# Building a strand, loop and helix against a cyclic-nucleotide-binding domain

The target is a cAMP-binding domain from Sphingomonas, of the kind found in CRP and in regulatory subunits of cAMP-dependent protein kinases. The binder is a 63-residue minibinder. Structures and outcomes alike are computed, with each edit judged by how a structure prediction model rates the interface, and none is measured.

Target sequence: MPNYPLTRFHEQASLTDDEAQILRSLGDPEIVYRRNTTIRRDREPVDGLYLLLEGWATSSIRLPAGQRQIVKVHITGDMMGTPSMVLDTAADTLTAVSECRVSKVSLTRLREVLIAYPRLGSLLLMGVQVERLALMDIVAAMGKSSARERMVRLLLDLHDRLSKIDAVEDGRFDMPLTQELLGDALGLTAVHVNRTMRLLEREGLIARHGQRIVLGDIEALRKISPLPPRRIRFDPVWLPGPGEM

Starting binder sequence: GRIVVELDPNNDDDDDDDGRRRRTIYIYLEGRDFSPAQLEVARRLYRRLLAQPNTDVFLIFED

This is the structural model for those sequences.
Amino acid sequence: MPNYPLTRFHEQASLTDDEAQILRSLGDPEIVYRRNTTIRRDREPVDGLYLLLEGWATSSIRLPAGQRQIVKVHITGDMMGTPSMVLDTAADTLTAVSECRVSKVSLTRLREVLIAYPRLGSLLLMGVQVERLALMDIVAAMGKSSARERMVRLLLDLHDRLSKIDAVEDGRFDMPLTQELLGDALGLTAVHVNRTMRLLEREGLIARHGQRIVLGDIEALRKISPLPPRRIRFDPVWLPGPGEM
Amino acid sequence: GRIVVELDPNNDDDDDDDGRRRRTIYIYLEGRDFSPAQLEVARRLYRRLLAQPNTDVFLIFED
């Protein structure tokens, strides 16, 4: 049985033991995807969503001439493929960047769980708003920010999300993202990504060692980022409490 | 046992070409003692991938 890590839910709201138990075992037995393997391709019929039990993955949209836009870098604990649950065929491609352990939740299973545990629907709605806020930040940065500012925003986003799953130590974390992948996420060429990263290194703001990155001066980096950090409210007033549903 | 999916390393998973690129996907059933739920997941995955255009799928049992 899958054991879906609930860190993101625990940061959003109080969970009953029953809610936590159903969420941990929500999906099918896991499938391991080796690095660079497609988890679910765009234009496939949609019959479920995907829990990232462990690993790094991307959501991307296919563009002309073999190009792609990465619209989300997924890490351990993410739900993937959720926007496509309102479509007949998938809008994006989910790809393993590292080796990934993935548990699929069929839409039929999701319906059954939401009937039995209606409050989980409200928790999912909260997660949608968190994802929407992240997309709003990306849109603002892509439209009005320099390559340097876009890179810093992405690095801080990853740092903050990885911190929540205890994957950061003194500003250090593994980031198995190639320069090409970073370019596809930031709307930059791989060469421009490399140049931008080297500039940040020369300024003493980051350091790199293999796939490990160190954010050496997070306060300075936050001043460079075009948008302030967002604090998501725990147990917000609009969210029904346990037992209210 | 575990179910492992791998793209053939000589393949490109991008299909923006004129449809001449084929990809090969391996589904490995590694080890022993697979539950009925695991076998059902593997079977559904095999069927789904086999139905995709320009895709060869191989189911491989590995002890």

## The site

The target offers a strand, I31 to Y33, flanked by loops. Greasy I31 sits near P29, while R34, R41 and R62 supply positive charge and E44 a negative one. The binder lays its strand 1 along the target's strand, with backbone hydrogen bonds from I3 and V5 to V32. Its helix 1 covers P29 and I31, and an acidic loop, D12 to D18, lies near R41 and R62.

## The acidic loop and the helix's far end

Problem: Step 1 makes four edits to the starting design, D13L + D16S + R23K + Q52F. The binder's D13 hydrogen-bonds to T38 and forms a salt bridge with R41. D16 only grazes R62, R23 sits against R41 despite their like charges, and Q52 hydrogen-bonds to E44. Do greasier side chains help here?

Solution: The set is predicted to bind worse, so the starting design stays the incumbent. L13 has no steady contact, and F52 still rests on E44 but without the hydrogen bond. Losing polar partners for R41 and E44 is a likely reason, though the four edits can't be separated.

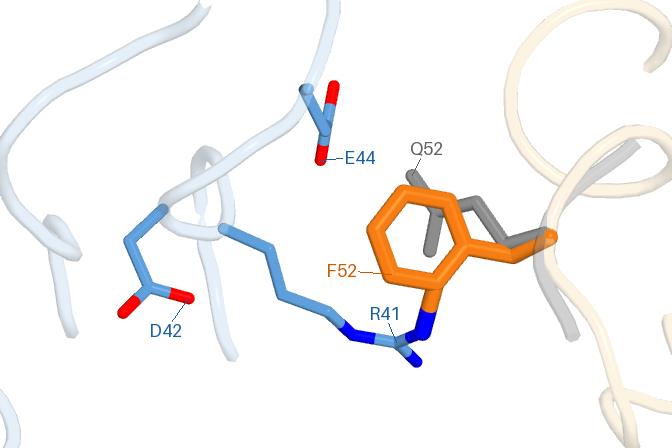
Q52F beside the target's R41, D42 and E44, with the old side chain in gray, the new one in orange and the target in blue. The close-ups each come from a single predicted structure, whose polar contacts are dashed; some don't hold up in repeat predictions, and the text doesn't count them.

Problem: Step 2 tries D17P alone. D17 has no steady contact with the target. Can a stiffer residue improve the loop?

Solution: Computed binding goes down, and the edit is dropped. P17 makes only slight contact with R62 and G66, which doesn't explain the drop.

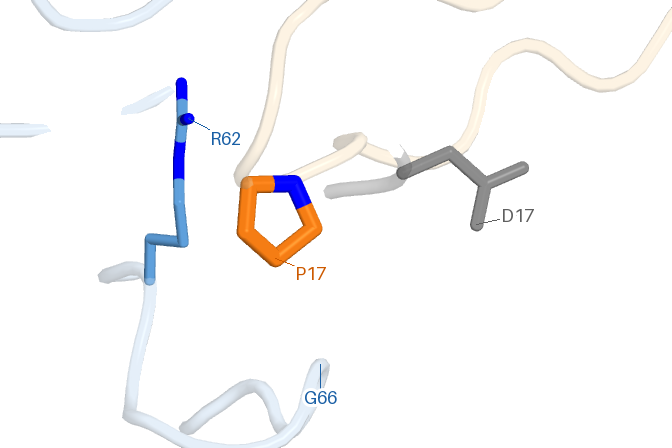
D17P, with the old binder laid onto the new pose, near the target's R62 and G66.

Problem: Step 3 is D13E, which keeps the negative charge but lengthens the side chain that reaches T38 and R41. Does the extra length matter?

Solution: Predicted binding is essentially unchanged, and the incumbent stays. E13 merely brushes N36 and T38, so the modelled salt bridge to R41 is gone at little cost. Neighboring acids may make up for it.

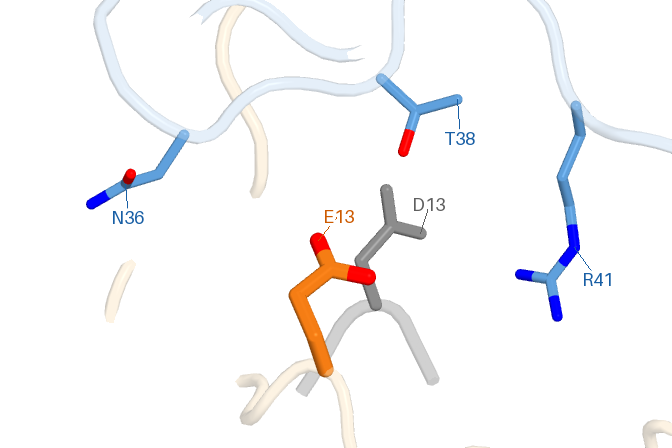
D13E near the target's N36, T38 and R41.

## The end of strand 1, beside T37

Problem: Step 4 is L7P. L7 lies against T37, and its backbone hydrogen-bonds to the same residue. Can proline take its place?

Solution: The edit is predicted to boost binding, and L7P is carried forward. P7 still rests on T37, but the backbone hydrogen bond is gone. Proline's rigidity may steady the end of the strand, which would offset that loss.

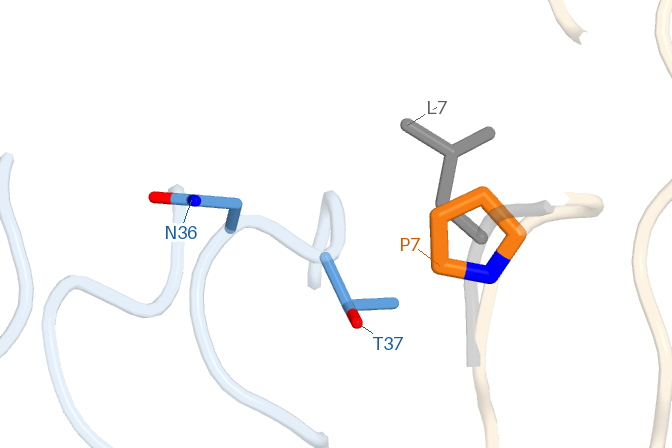
L7P beside the target's N36 and T37.

Problem: Step 5 changes the new incumbent with P7G + R23Y + A37V + Q52K. P7 touches T37, R23 is near like-charged R41, A37 sits on P29, and Q52 hydrogen-bonds to E44. Does this mix of flexibility, bulk and charge pay off?

Solution: It is predicted to bind much more weakly, and the incumbent stands. K52 does gain a salt bridge with E44, and V37 keeps P29. But G7 hardly meets T37, Y23 loses steady contact, and the whole pose shifts, costing V41 its hold on P29 and L45 its hold on I31. The lost greasy contacts probably outweigh the new salt bridge, whichever edit caused the shift.

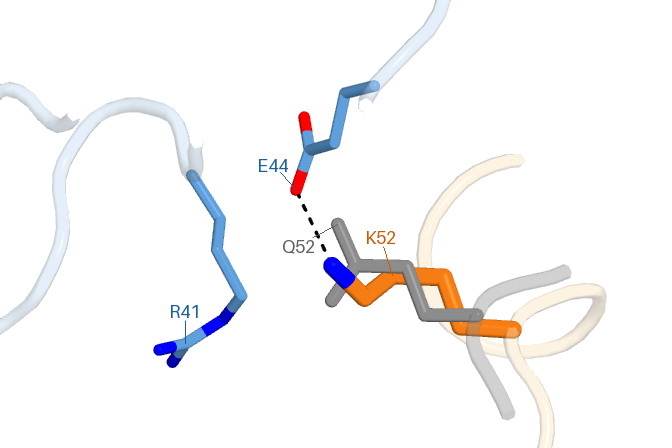
Q52K near the target's R41 and E44.

## The loop by R62 and the helix over I31

Problem: Step 6 brings D17P back, now with L50A + F58E. D17 just grazes R62, while L50 and F58 touch nothing on the target. Does the proline fare differently in this setting?

Solution: This trio is predicted to bind more tightly, and all three edits are kept. P17 now lies against R62, and its backbone hydrogen-bonds to it. That contact may help, but the same edit lost ground alone in the starting design, so the gain could depend on L7P or on the two companions.

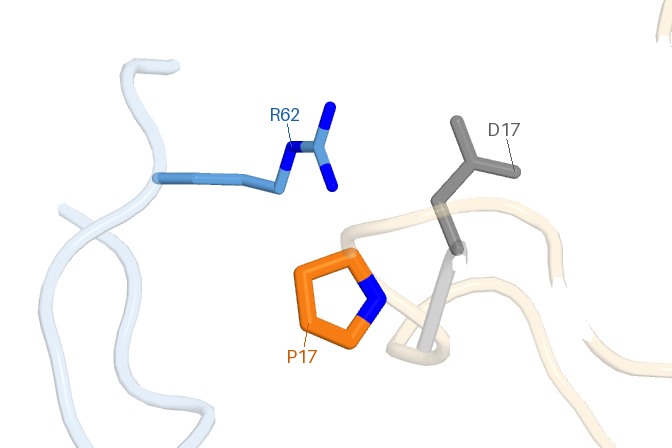
D17P, with the old binder laid onto the new pose, near the target's R62.

Problem: Step 7 is L45Y. L45 sits on I31 from helix 1. Would an aromatic ring with a hydroxyl do more?

Solution: Computed binding goes down, and leucine stays. Y45 covers I31 and Y33 and hydrogen-bonds to Y33, and R2 gains a salt bridge with E99. Against that, R48 loses its hydrogen bond to the backbone of I39. On contacts alone the drop is not explained, though fitting a bulkier side chain may carry a cost.

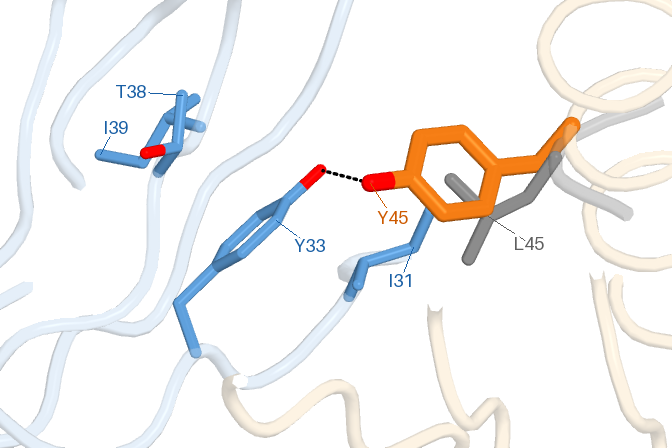
L45Y among the target's I31, Y33, T38 and I39.

## Strand 1 and its neighbors, facing R34

Problem: Step 8 combines R2K + E6R + D18E + R23D. R2 is close to like-charged R34, whereas E6 forms a salt bridge with R34. D18 grazes R62, and R23 is near R41. What happens when charges are swapped along this edge?

Solution: Predicted binding falls steeply, and the incumbent holds. The model no longer places the binder with confidence, so there are no new contacts to interpret. Putting R6 opposite R34 replaces attraction with repulsion, a plausible contributor among four edits.

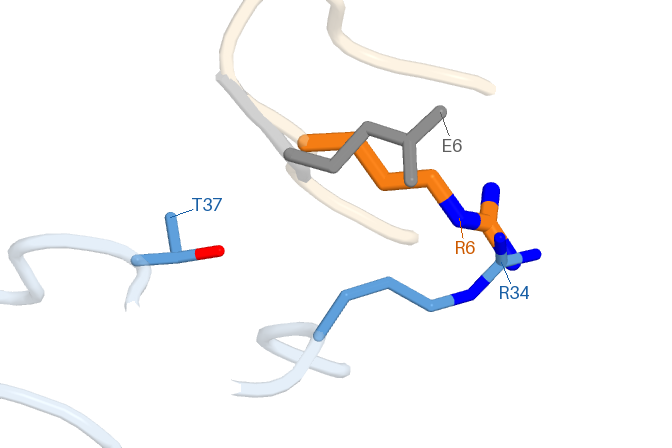
E6R, with the variant laid onto the earlier design's pose, near the target's R34 and T37.

Problem: Step 9 is V5G + D18E + R23W + E30G. V5 pairs with V32 and R34 through its backbone and covers Y33 and T37. E30 holds R34 in a salt bridge, D18 grazes R62, and R23 is near R41. Can the strands spare these side chains?

Solution: The set is predicted to bind far worse and is rejected. Again the binder has no trustworthy placement. Glycine removes the greasy side chain at 5 and the charge at 30, either of which could weaken the interface.

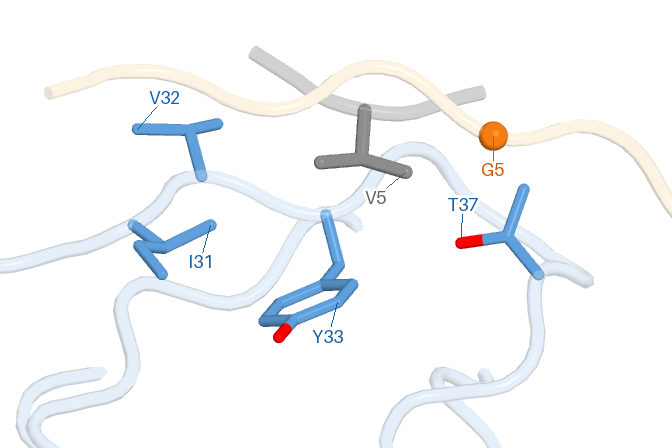
V5G beside the target's I31, V32, Y33 and T37.

## From T37 across to P29

Problem: Step 10 is P7N + P17D + V41A + E62K. P7 touches T37, P17 holds R62, and V41 covers D28, P29 and I31. E62 touches nothing. Can these contacts be traded?

Solution: Computed binding barely moves, so the incumbent remains. N7 gains a hydrogen bond to the backbone of N36, and Q52 now rests on E44. Meanwhile D17 loses R62, and the smaller A41 only skims P29 and I31. Gains and losses may cancel.

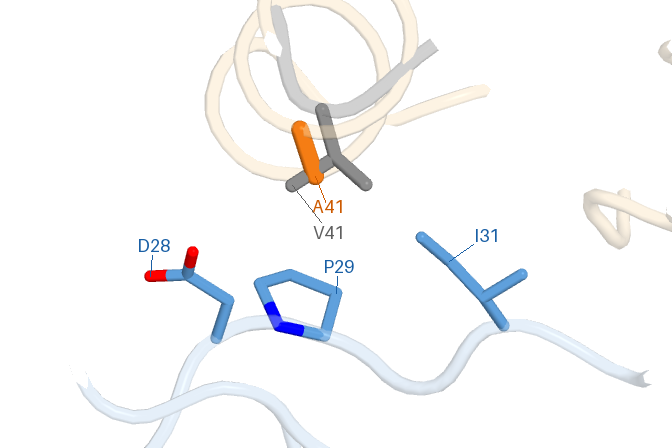
V41A near the target's D28, P29 and I31.

Problem: Step 11 is I3T + V5A + P17E + V41I. I3 covers I31 and pairs with V32 through its backbone, and V5, P17 and V41 keep the contacts described above. How much does the greasy bulk on strand 1 matter?

Solution: The variant is predicted to bind much worse, and none of it is kept. T3 and A5 retain their backbone pairing, but T3 loses I31 and A5 no longer covers T37. E17 also loses R62, while I41 keeps all its contacts. Lost greasy surface on strand 1 is a likely cause, though not an isolated one.

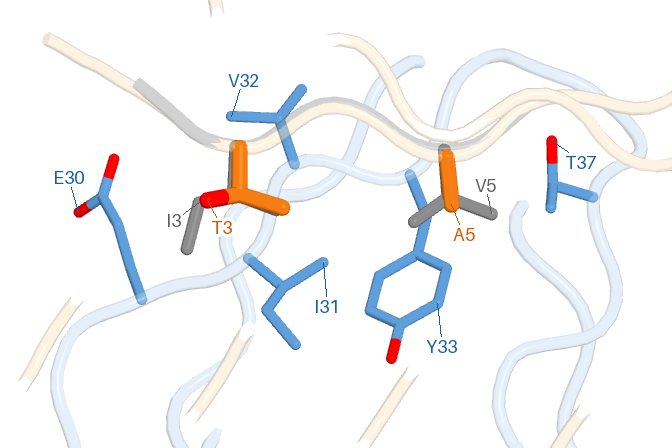
V5A and I3T along the target's E30, I31, V32, Y33 and T37.

Problem: Step 12 is E6R + R23Q + E30D + L45I. E6 and E30 both form salt bridges with R34, R23 is near R41, and L45 sits on I31. Does the site tolerate this reshuffle?

Solution: Predicted binding drops sharply, and the incumbent stays. R6 lies against R34 with the same charge, and the shorter D30 makes no steady contact, so R34 loses both acidic partners. That fits the fall, while I45 still covers I31.

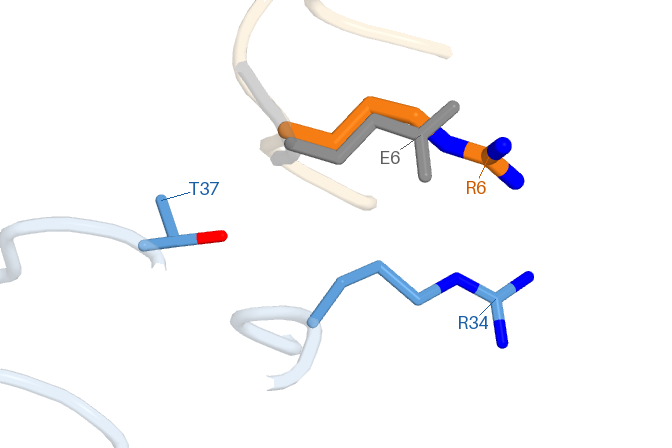
E6R facing the target's R34 and T37.

## Positions that don't touch the target

Problem: Step 13 is G19D + R20G + F61L + E62K. None of these residues has a steady contact with the target. Can they matter?

Solution: Together they are predicted to bind better, and all four are carried forward. They still touch nothing themselves, but D15 now hydrogen-bonds to T38 and forms a salt bridge with R41, to which its backbone also hydrogen-bonds. P17 no longer rests on R62. The edits may act indirectly by resettling the loop, and which one matters is unknown.

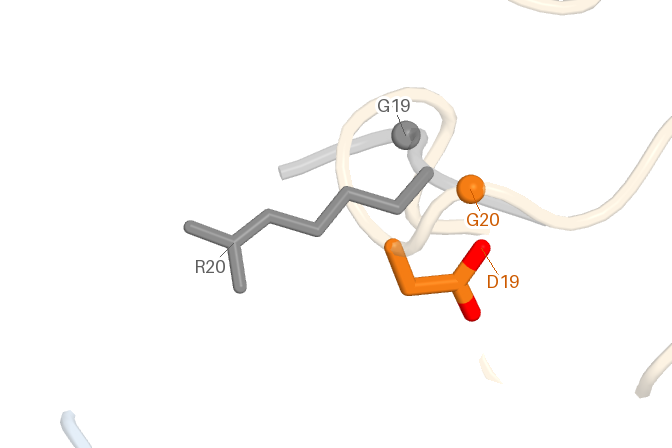
G19D and R20G, with the old binder laid onto the new pose and no target residue close enough to draw.

Problem: Step 14 is D12A + D19G + Y26F + D63N, again at residues without target contacts. Do three fewer acids and one fewer hydroxyl change anything?

Solution: Computed binding stays level, and the incumbent is kept. No new contacts form, which fits positions away from the interface.

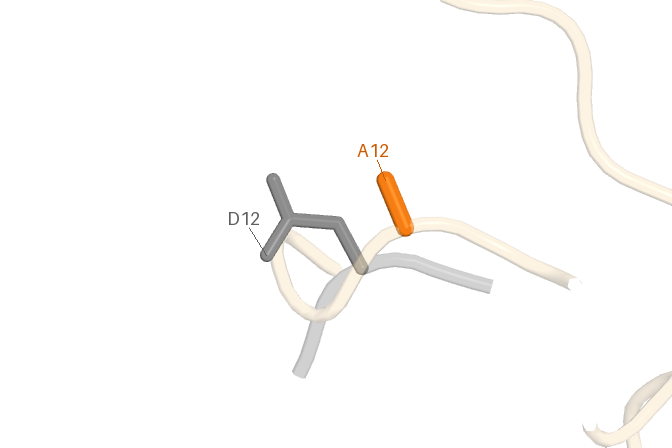
D12A, with no target residue close enough to draw.

## Position 6 on its own

Problem: Step 15 is E6W alone. E6 lies against R34 and forms a salt bridge with it. Could a large aromatic side chain do the job instead?

Solution: The edit is predicted to diminish binding severely, and it is rejected. The binder's placement becomes unreliable, so no new contacts can be read. Tryptophan is bulky and carries no charge to pair with R34, which may be why.

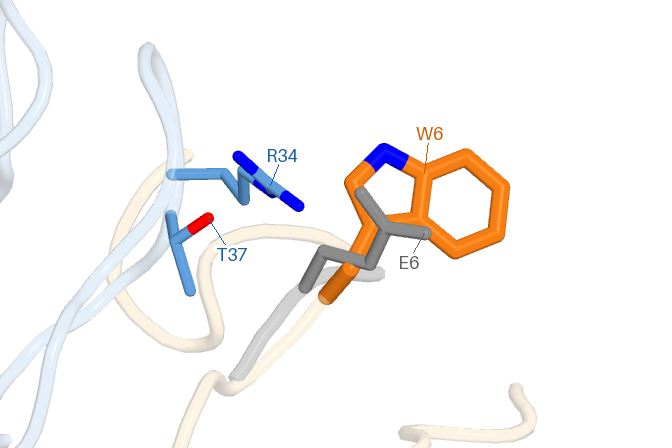
E6W, with the variant laid onto the earlier design's pose, near the target's R34 and T37.

## The best design

The overall best is the incumbent from step 13, carrying L7P + D17P + L50A + F58E + G19D + R20G + F61L + E62K. Its computed binding is far above that of the starting design.

Final binder sequence: GRIVVEPDPNNDDDDDPDDGRRRTIYIYLEGRDFSPAQLEVARRLYRRLAAQPNTDVELILKD

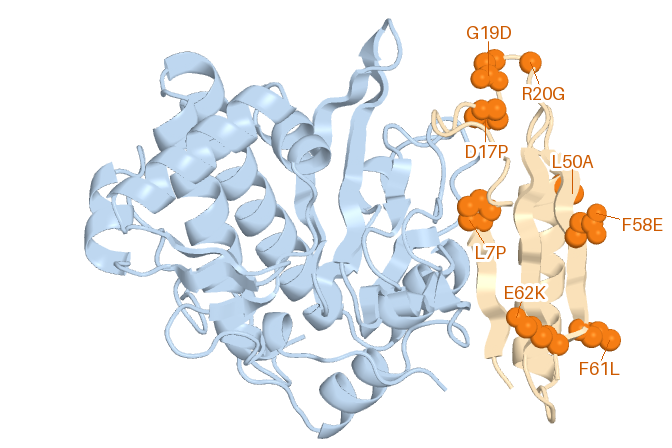
The whole final complex, with the target in pale blue, the binder in pale orange and the side chains that differ from the start as orange spheres.

## What this target wants from a binder

The predictions favor a strand that pairs with V32 and R34 through its backbone and carries greasy side chains at 3 and 5, toward I31, Y33 and T37. Every set that trims position 5 falls far, though always with other edits.

R34 wants acids. E6 is the clearest case, since tryptophan alone does great predicted harm and both sets with arginine there fare badly. E30 seems to help, but it was never tested alone.

On the helix, medium-sized greasy residues suit P29 and I31. Leucine at 45 is favored over tyrosine, while V41 may tolerate trimming to alanine.

In the loop, acids suit T38, R41 and R62, with D15 and D16 making the salt bridges in the final model. No single acid is proven essential, and D13E costs little. Proline at 7 is favored over leucine, but proline at 17 depends on its setting. Near E44, R48 and Q52 supply a positive charge and a polar group.

Above all, the predictions advise against placing positive charge or uncharged bulk at position 6, and against giving up the greasy cover on strand 1.